Fitting an antibody to an XRE family regulator

The site on this target poses a mixed chemical problem. A loop near the N-terminus alternates oily and polar side chains along an exposed backbone, and the neighbouring helix sets small hydrophobic residues beside an asparagine. A binder has to cover the oily patches while replacing the hydrogen bonds that polar groups would otherwise make with water.

The target is a DNA-binding XRE family transcriptional regulator from Eubacteriales: MKDIQITLAAARVNAGLTQSQVADRLHVGKQTIVNWEKGKTEPQIKQARALSEIYNMPLDFIFLPSESD

The starting binder is an antibody Fv: VH: EVQLVESGAEVKKPGASVKVSCKASGYTFTDIQLHWVRQAPGQRLEWMGWIYPRNGNTKYSQKFQDRVTITRDTSASTAYMELSSLRSEDTAIYYCARPGFGYDRRRNVVSFSSLEYWGQGTLVTVSS VL: QSALTQPASVSGSPGQSITISCTGTSSDIGGNNYVSWFQQHPGKAPKLMLYDVSKRPSGVSSRFSGSKSGNTASLTISGLQAEDEADYYCSSLGDDLEIVFGGGTKLTVL

Predicted structure:
Amino acid sequence: MKDIQITLAAARVNAGLTQSQVADRLHVGKQTIVNWEKGKTEPQIKQARALSEIYNMPLDFIFLPSESD
Amino acid sequence: EVQLVESGAEVKKPGASVKVSCKASGYTFTDIQLHWVRQAPGQRLEWMGWIYPRNGNTKYSQKFQDRVTITRDTSASTAYMELSSLRSEDTAIYYCARPGFGYDRRRNVVSFSSLEYWGQGTLVTVSS
Amino acid sequence: QSALTQPASVSGSPGQSITISCTGTSSDIGGNNYVSWFQQHPGKAPKLMLYDVSKRPSGVSSRFSGSKSGNTASLTISGLQAEDEADYYCSSLGDDLEIVFGGGTKLTVL
């Protein structure tokens, strides 16, 4: 079976963290987390690795939508 | 293949505590939240709280936060719910439940669904 | 903690469509909360029928559909069958990561 990934919002909710809590840990605004979860912007690789640690979820399991390249 | 198996029925006196277990199988226990929900006879479902087994973090319903403790033993793939200072109105079936994840075939990704997998329920009777 | 409002009972005949409502506020049903519906037969654990307003888990019949308008979510069952007779609960999962259930609706198939 192909490995299935999880959305950022689902990973966060599963980890039991509010958007404000994640924003505080990453030292970003809450709207940044909202925008990532809506797909309006993407986290940088360093931020994605931090999310993997915060959510206790392997980065390979987290769906990060690719840009059109 | 996901299974949640709860401990057997309990009869308790007012003022006692009860600890119900929920053994998980068919998935990696530490990866996914577990919730506890109760239902008194003829009454609606009441959410009690969740635990994230990887780190033990919990969230409790405001109604129960003074009396409920949810824990886990990761080596046994088992979650526990302990309710203290029991009263007759705590007579209920206590369920453990786990979220599911909805599949988007096109993107090969899942999103959070609701409580999809349920234990069989544990009847706790509180009587003098 | 706010409760979600459901009718106490609804009824329908085999083959009909029925709708069960679930009314909350702009901070739950009307907001960004995950809205779900559960079916419960007597003596059984609840079964998830719909999540995120209108999405069906695998194995749930397409006769079950969901929608939301304003502060009210709706579960519609088309082609009503005898085995649909059960209790139905809506629920909401919000920003505070707490779940709130509705009071439940008893569906009778006549």

Binder residues carry the prefix H: for the heavy chain or L: for the light chain, and residues without a prefix belong to the target. Numbering runs sequentially along each chain. All structures and effects here are computed by modelling, and none is measured.

At the start, CDR-H3 runs along the target loop from K2 to T7 and reaches the helix at A10, V13 and N14. CDR-H1 meets V13 and N14, CDR-H2 touches A15, G16 and N56, and CDR-L3 lies against V13 and G16 to T18. Each variant is made from the running best and replaces it only if it fares better.

1. What does H:Q33Y + L:D95S do to binding? It weakens predicted binding. In CDR-H1, H:Q33 hydrogen-bonds to the backbone of V13 and N14. Tyrosine bonds to the backbone of A10 instead, the binder settles differently, and H:D31 loses its bond to N14. L:D95, in CDR-L3, only grazes T18, and serine makes no lasting contact. The disrupted bonding around N14 is the likelier cause, though the mutations are not separated.

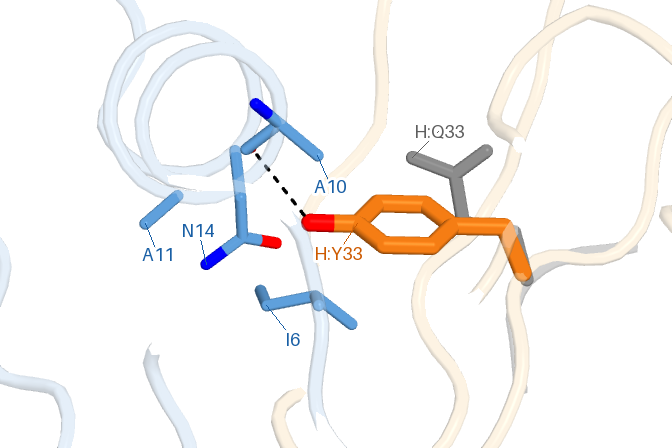
H:Q33Y near target A10 and N14, with the old binder laid onto the new pose; the old side chain is gray, the new one orange and the target's residues blue. These views use one predicted model apiece and draw its polar contacts as dashes; the text follows the consensus of the predictions, so the two can differ.

2. So if we introduce H:R54K + L:D95K + L:L97Q, does binding go down? Yes, predicted binding drops sharply. In the running best, H:R54 of CDR-H2 rests on N56, while L:L97 of CDR-L3 covers V13, G16, L17 and T18. A polar glutamine may suit that patch poorly, and L:D95K reverses a nearby charge. The variant cannot be placed reliably, so the cause stays open.

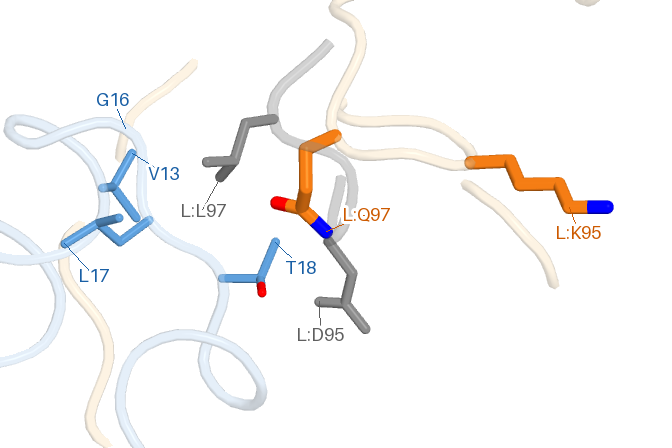
L:L97Q and L:D95K near target V13 and G16 to T18, with the variant laid onto the earlier design's pose.

3. How would you describe the impact of H:Y52Q + H:N108W + H:V109Y on binding? Strongly negative, the prediction says. H:Y52 normally lies against A15. In CDR-H3, H:N108 hydrogen-bonds to the backbone of D3 and Q5, and H:V109 nestles among Q5, I6, T7 and F63. Large rings might crowd this close fit, but no dependable pose emerges to check that.

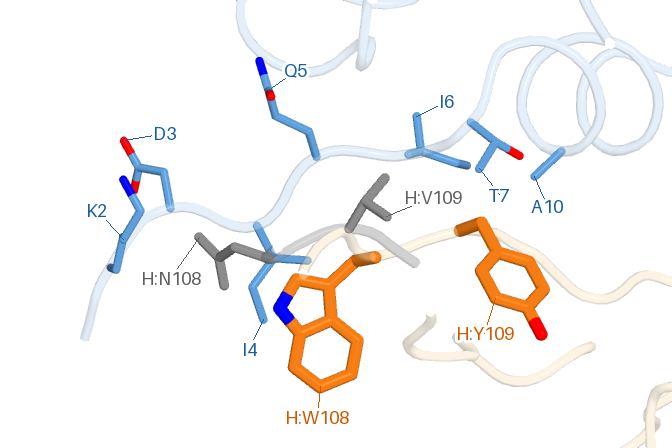
H:V109Y and H:N108W beside target K2 to T7, with the variant laid onto the earlier design's pose.

4. Would the H:D31H + H:Q33H + H:Y103W variant bind the target less well than the running best? Yes, far less well in the model. The histidines replace the CDR-H1 residues that bond to N14, and tryptophan enlarges a CDR-H3 ring that touches I4. A rigid histidine may not reproduce glutamine's bonding geometry, although the placement is too uncertain to blame any one mutation.

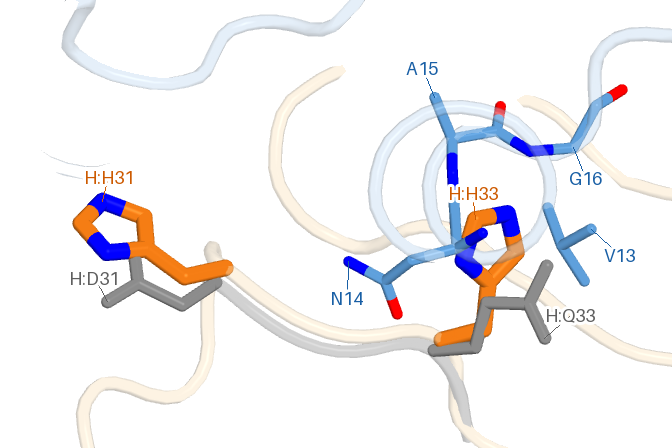
H:Q33H and H:D31H near target V13 to G16, with the variant laid onto the earlier design's pose.

5. Is binding to the target lower or higher after H:V110L? Higher, by prediction, and this variant becomes the running best. Like valine, the leucine in CDR-H3 sits against I4 and I6 and pairs its backbone with Q5 and T7. Since the partners are unchanged, the longer side chain probably fills the space by the isoleucines more completely.

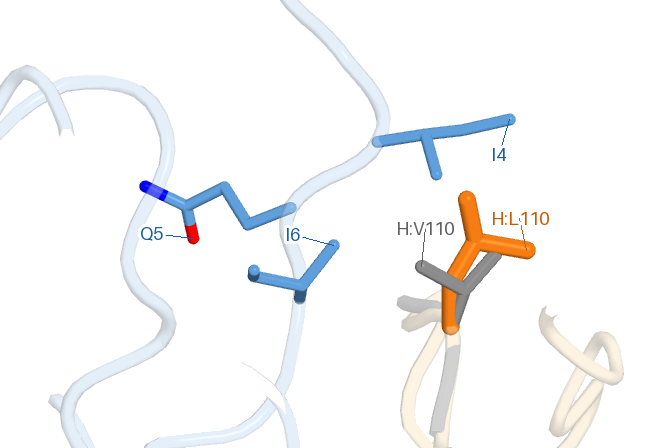
H:V110L beside target I4, Q5 and I6.

6. A quick check on H:S113T: gain, loss or wash? A predicted loss. Neither serine nor threonine at this CDR-H3 position holds any contact with the target. Elsewhere, a bond that the running best makes from H:Y52 to the Y55 backbone disappears. The added methyl group may disturb the loop, but the contacts offer no clear explanation.

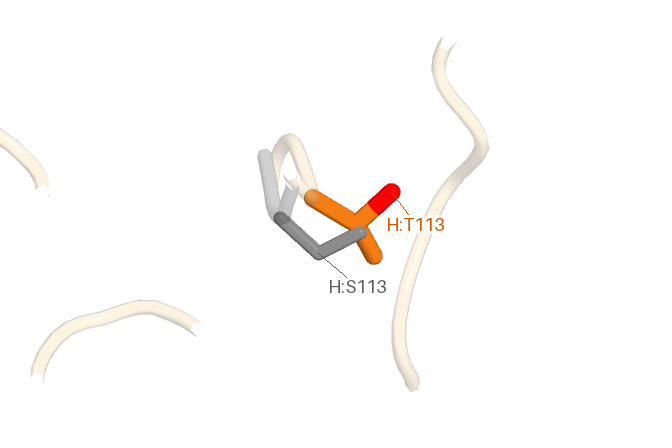
H:S113T, with no target residue close enough to be drawn.

7. What does H:L34M + H:P99L + H:S111R do to binding? It strengthens predicted binding, and all three mutations are carried forward. In CDR-H3, leucine at H:99 reaches N14, which proline did not, and arginine at H:111 leans on T7, where serine only brushed T7 and A10. H:34, in CDR-H1, stays off the target. Extra cover for N14 may help, but the credit cannot be divided. The H:Y52 bond to Y55 vanishes here too, so it seems dispensable.

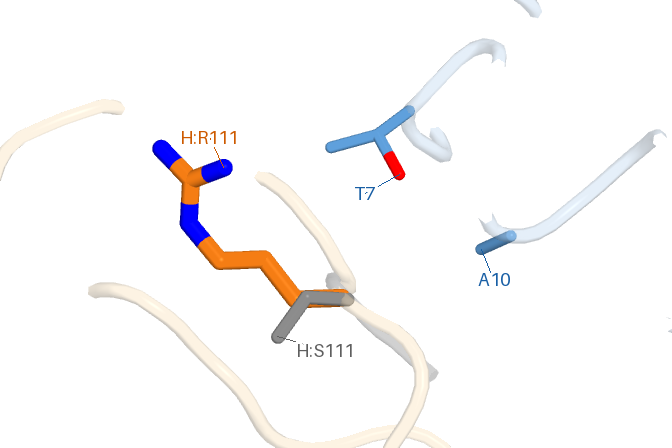
H:S111R beside target T7 and A10.

8. So if we introduce H:F101M, does binding go down? Yes, it is predicted to fall steeply. The phenylalanine in CDR-H3 spans I6, A10 and N14, joining the target's loop to its helix. Methionine keeps A10 and N14 but lets go of I6. Being hydrophobic is apparently not enough here, and the broad, flat ring seems to matter.

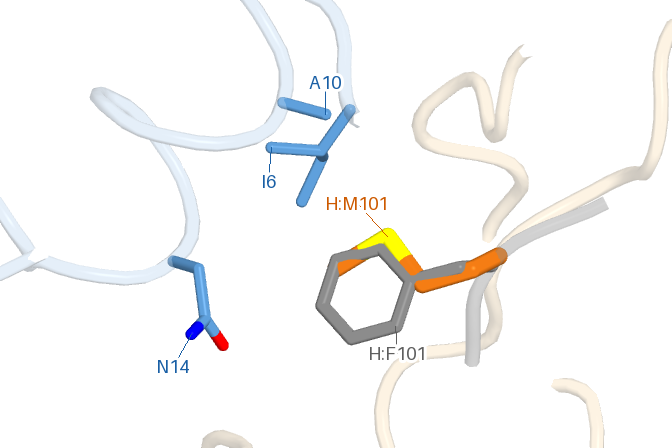
H:F101M among target I6, A10 and N14.

9. How would you describe the impact of H:D31L on binding? Negligible, most likely, so the running best stands. This CDR-H1 residue bonds to N14 through its own backbone, which leucine can do as well as aspartate. H:Y52 and H:R54 gain bonds to the target backbone around N56, and H:V109 loses touch with Q5, with no net change predicted.

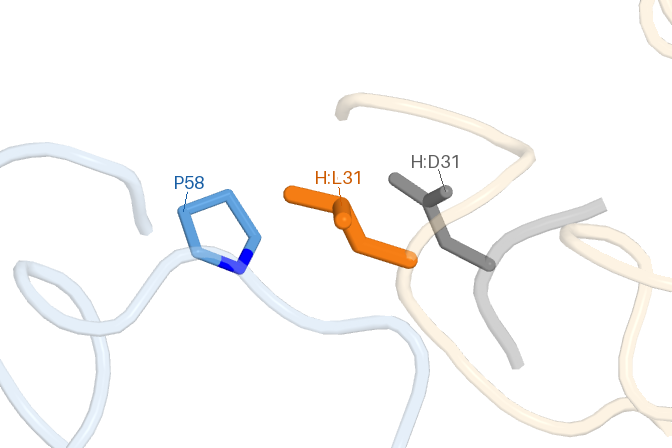
H:D31L near target P58.

10. Would the H:Y103L + H:R111S variant bind less well than the running best? No, it is expected to bind better, and it takes over. Both CDR-H3 positions give up contact: leucine no longer reaches I4, and the restored serine merely skims T7 and A10. Meanwhile H:N108 gains contact with I4 and backbone bonds to K2 and Q5. Smaller side chains may let the loop seat more closely, though neither mutation is tested alone.

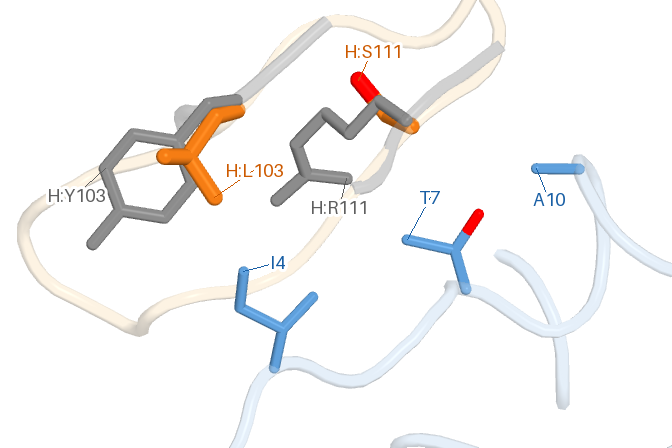
H:R111S and H:Y103L near target I4, T7 and A10.

11. Is binding lower or higher after H:I32S + H:L99M? Much lower, as modelled. Methionine at H:99 loses leucine's contact with N14. Serine at H:32, like isoleucine, hardly meets N14, yet its neighbours H:D31 and H:Q33 lose bonds to N14 and V13, and new H:Y52 contacts do not compensate. The isoleucine may brace CDR-H1, or the leucine may be what is missed.

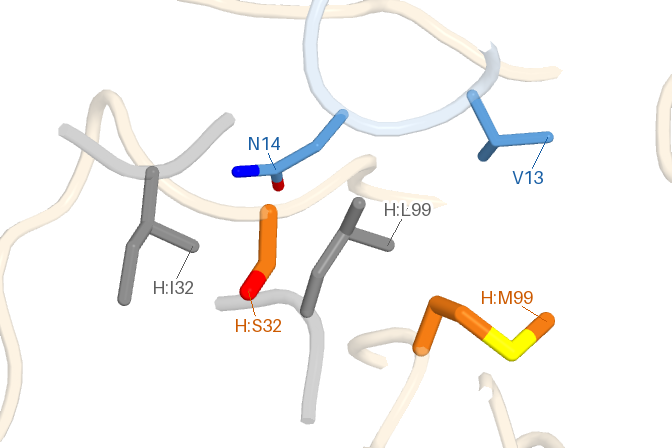
H:L99M and H:I32S near target V13 and N14.

12. And H:R106P + H:R107I + H:L110F: gain, loss or wash? A loss, by prediction. Within CDR-H3, proline picks up F63, but isoleucine gives up H:R107's contact with F63 and its backbone bond to K2. Phenylalanine keeps the backbone pairing and I4 but misses I6, as does H:V109. The grip on the target loop appears to loosen, despite new CDR-H2 bonds around N56.

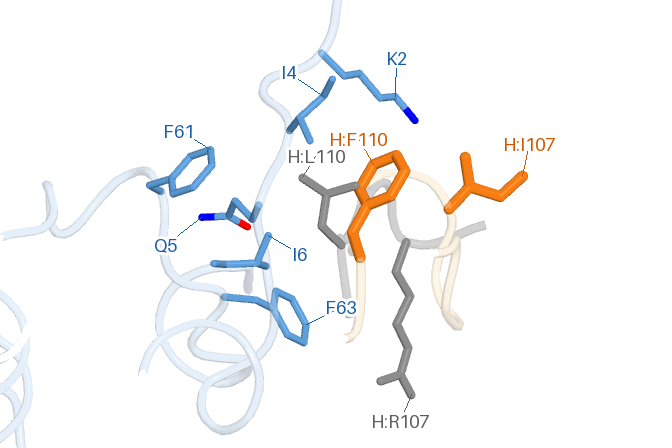
H:L110F and H:R107I near target K2, I4, I6 and F63.

13. What does H:I32V + L:L97F do to binding? It greatly weakens predicted binding. Phenylalanine at L:97 keeps V13 but trades G16, L17 and T18 for A9, and valine at H:32 loses touch with N14. The binder moves, forming a salt bridge from L:D96 to R12 while CDR-H1 sheds bonds to V13 and N14. Either the bulkier ring or the smaller CDR-H1 residue could drive the move.

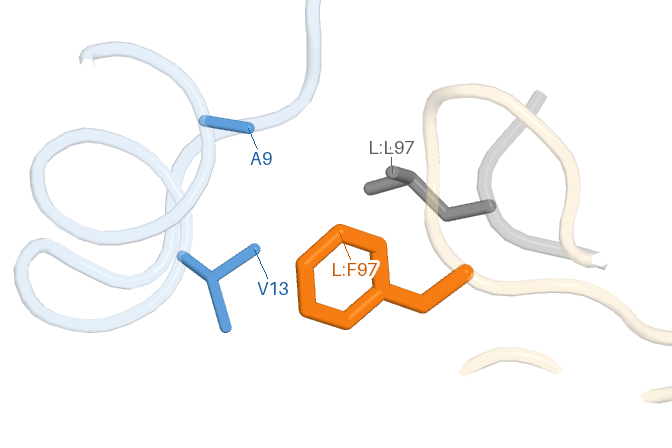
L:L97F near target A9 and V13, with the old binder laid onto the new pose.

14. So if we introduce H:R106S + L:Y34H, does binding go down? No, predicted binding holds steady, and the running best is kept. H:R106 in CDR-H3 only grazes K2, as L:Y34 in CDR-L1 does A9. Their replacements make no lasting contact, which suggests that these fringe touches contribute little.

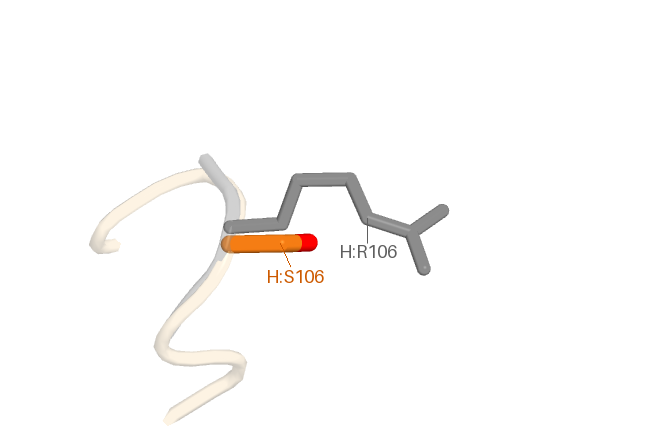
H:R106S, with no target residue close enough to be drawn.

15. How would you describe the impact of H:R107Y + H:L110I + L:L93I on binding? Very negative, according to the model. Tyrosine keeps F63 but loses the backbone bond to K2. Isoleucine at H:110 retains leucine's partners, while at L:93, in CDR-L3, it loses a faint touch on V13. These local changes look modest, but H:D31 and H:Q33 also lose bonds to N14, which may matter more. The mutation responsible is unclear.

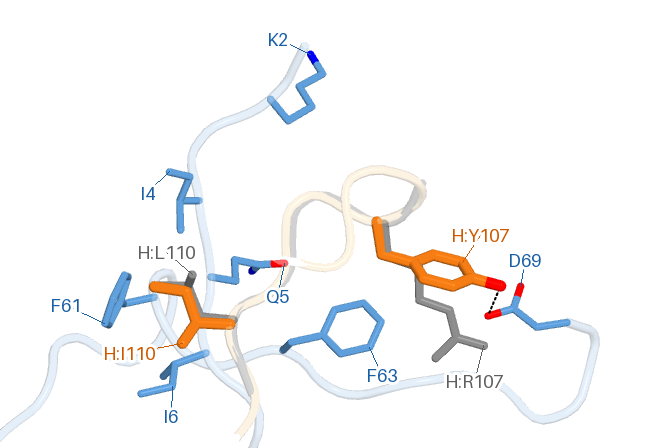
H:L110I and H:R107Y near target K2, I4, I6 and F63.

16. Would the H:F101H variant bind less well than the running best? Yes, it is predicted to bind far less well. Histidine holds none of phenylalanine's contacts with I6, A10 and N14, and H:L99 also comes away from N14. A smaller, polar ring seems a poor match for this largely oily surface. Read alongside the methionine variant, this suggests that size, shape and hydrophobicity all count.

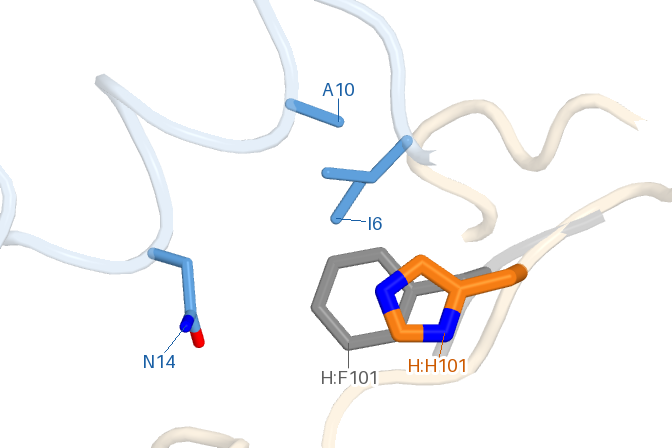
H:F101H with target I6, A10 and N14.

17. Is binding lower or higher after H:I32N + L:D95L? Far lower, in the prediction. In the running best, L:D95 forms a salt bridge with K30. Uncharged leucine cannot, and instead touches V34 and bonds through its backbone to R12 as the binder repositions. Asparagine at H:32 loses touch with N14, and CDR-H1 again drops bonds to V13 and N14. That loss accompanies every H:I32 replacement, supporting a bracing role, although each comes with another mutation.

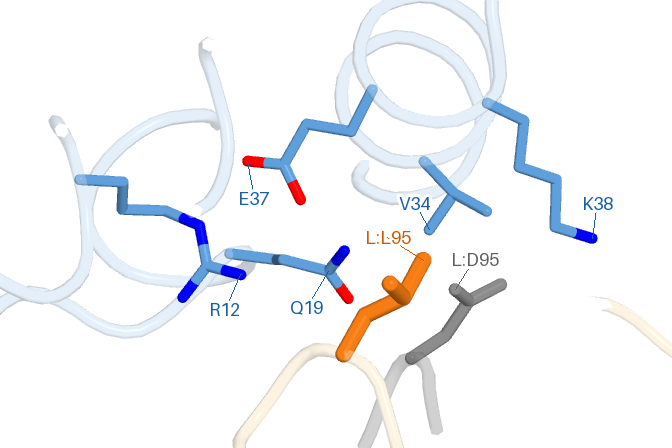
L:D95L near target R12, V34 and K38, with the old binder laid onto the new pose.

18. A quick check on H:D31N + H:Y52N + H:N108W: gain, loss or wash? A computed loss. H:31 keeps its backbone bond to N14, and H:52 swaps ring contact with A15 for a bond to its backbone. Tryptophan at H:108 still touches K2 and pairs with Q5, but loses I4 and asparagine's bond to the K2 backbone. Either the H:52 or the H:108 change could account for the decline.

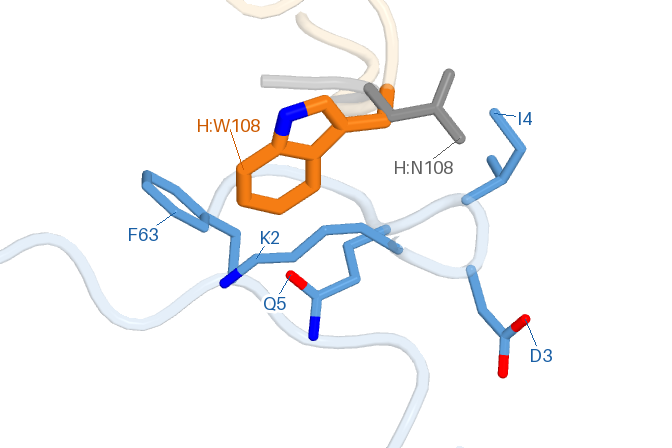
H:N108W beside target K2 to Q5 and F63.

The best design overall is variant 10, which carries H:L34M + H:P99L + H:Y103L + H:V110L. Its interface is modelled with confidence, and it is predicted to bind far better than the start.

Its sequence is: VH: EVQLVESGAEVKKPGASVKVSCKASGYTFTDIQMHWVRQAPGQRLEWMGWIYPRNGNTKYSQKFQDRVTITRDTSASTAYMELSSLRSEDTAIYYCARLGFGLDRRRNVLSFSSLEYWGQGTLVTVSS VL: QSALTQPASVSGSPGQSITISCTGTSSDIGGNNYVSWFQQHPGKAPKLMLYDVSKRPSGVSSRFSGSKSGNTASLTISGLQAEDEADYYCSSLGDDLEIVFGGGTKLTVL

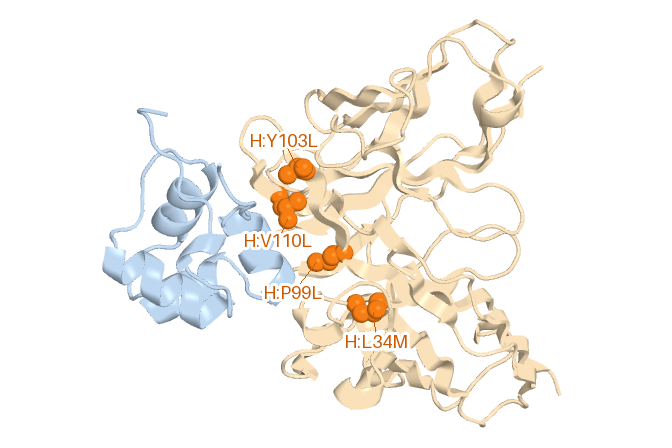
The whole final complex, with the target pale blue, the binder pale orange and the side chains that differ from the start shown as orange spheres.

What does this target want from a binder? Along the target's N-terminal loop, the predictions favor backbone pairing from H:108 and H:110 to Q5 and T7, with hydrophobic cover for I4 and I6. The clearest preferences, from single mutations, are leucine over valine at H:110 and phenylalanine at H:101, where it spans I6, A10 and N14. The best design also keeps a small amide at H:108, a compact valine at H:109, arginine at H:107 against F63 and phenylalanine at H:112 against A10 and V13.

At the helix, the predictions favor preserving the hydrogen bonds to V13 and N14, with glutamine at H:33, isoleucine next door at H:32 and leucine at H:99. On the light chain they favor leucine at L:97 over V13 and G16 to T18, and aspartate at L:95 facing K30. These preferences are less certain because they come from combined mutations.

H:31, H:106 and L:34 tolerate some change. The predictions argue against methionine or histidine at H:101, threonine at H:113 and, more tentatively, bulky rings at H:108 to H:110. Above all, they disfavor changes that pull CDR-H1 off N14, even when new contacts appear elsewhere.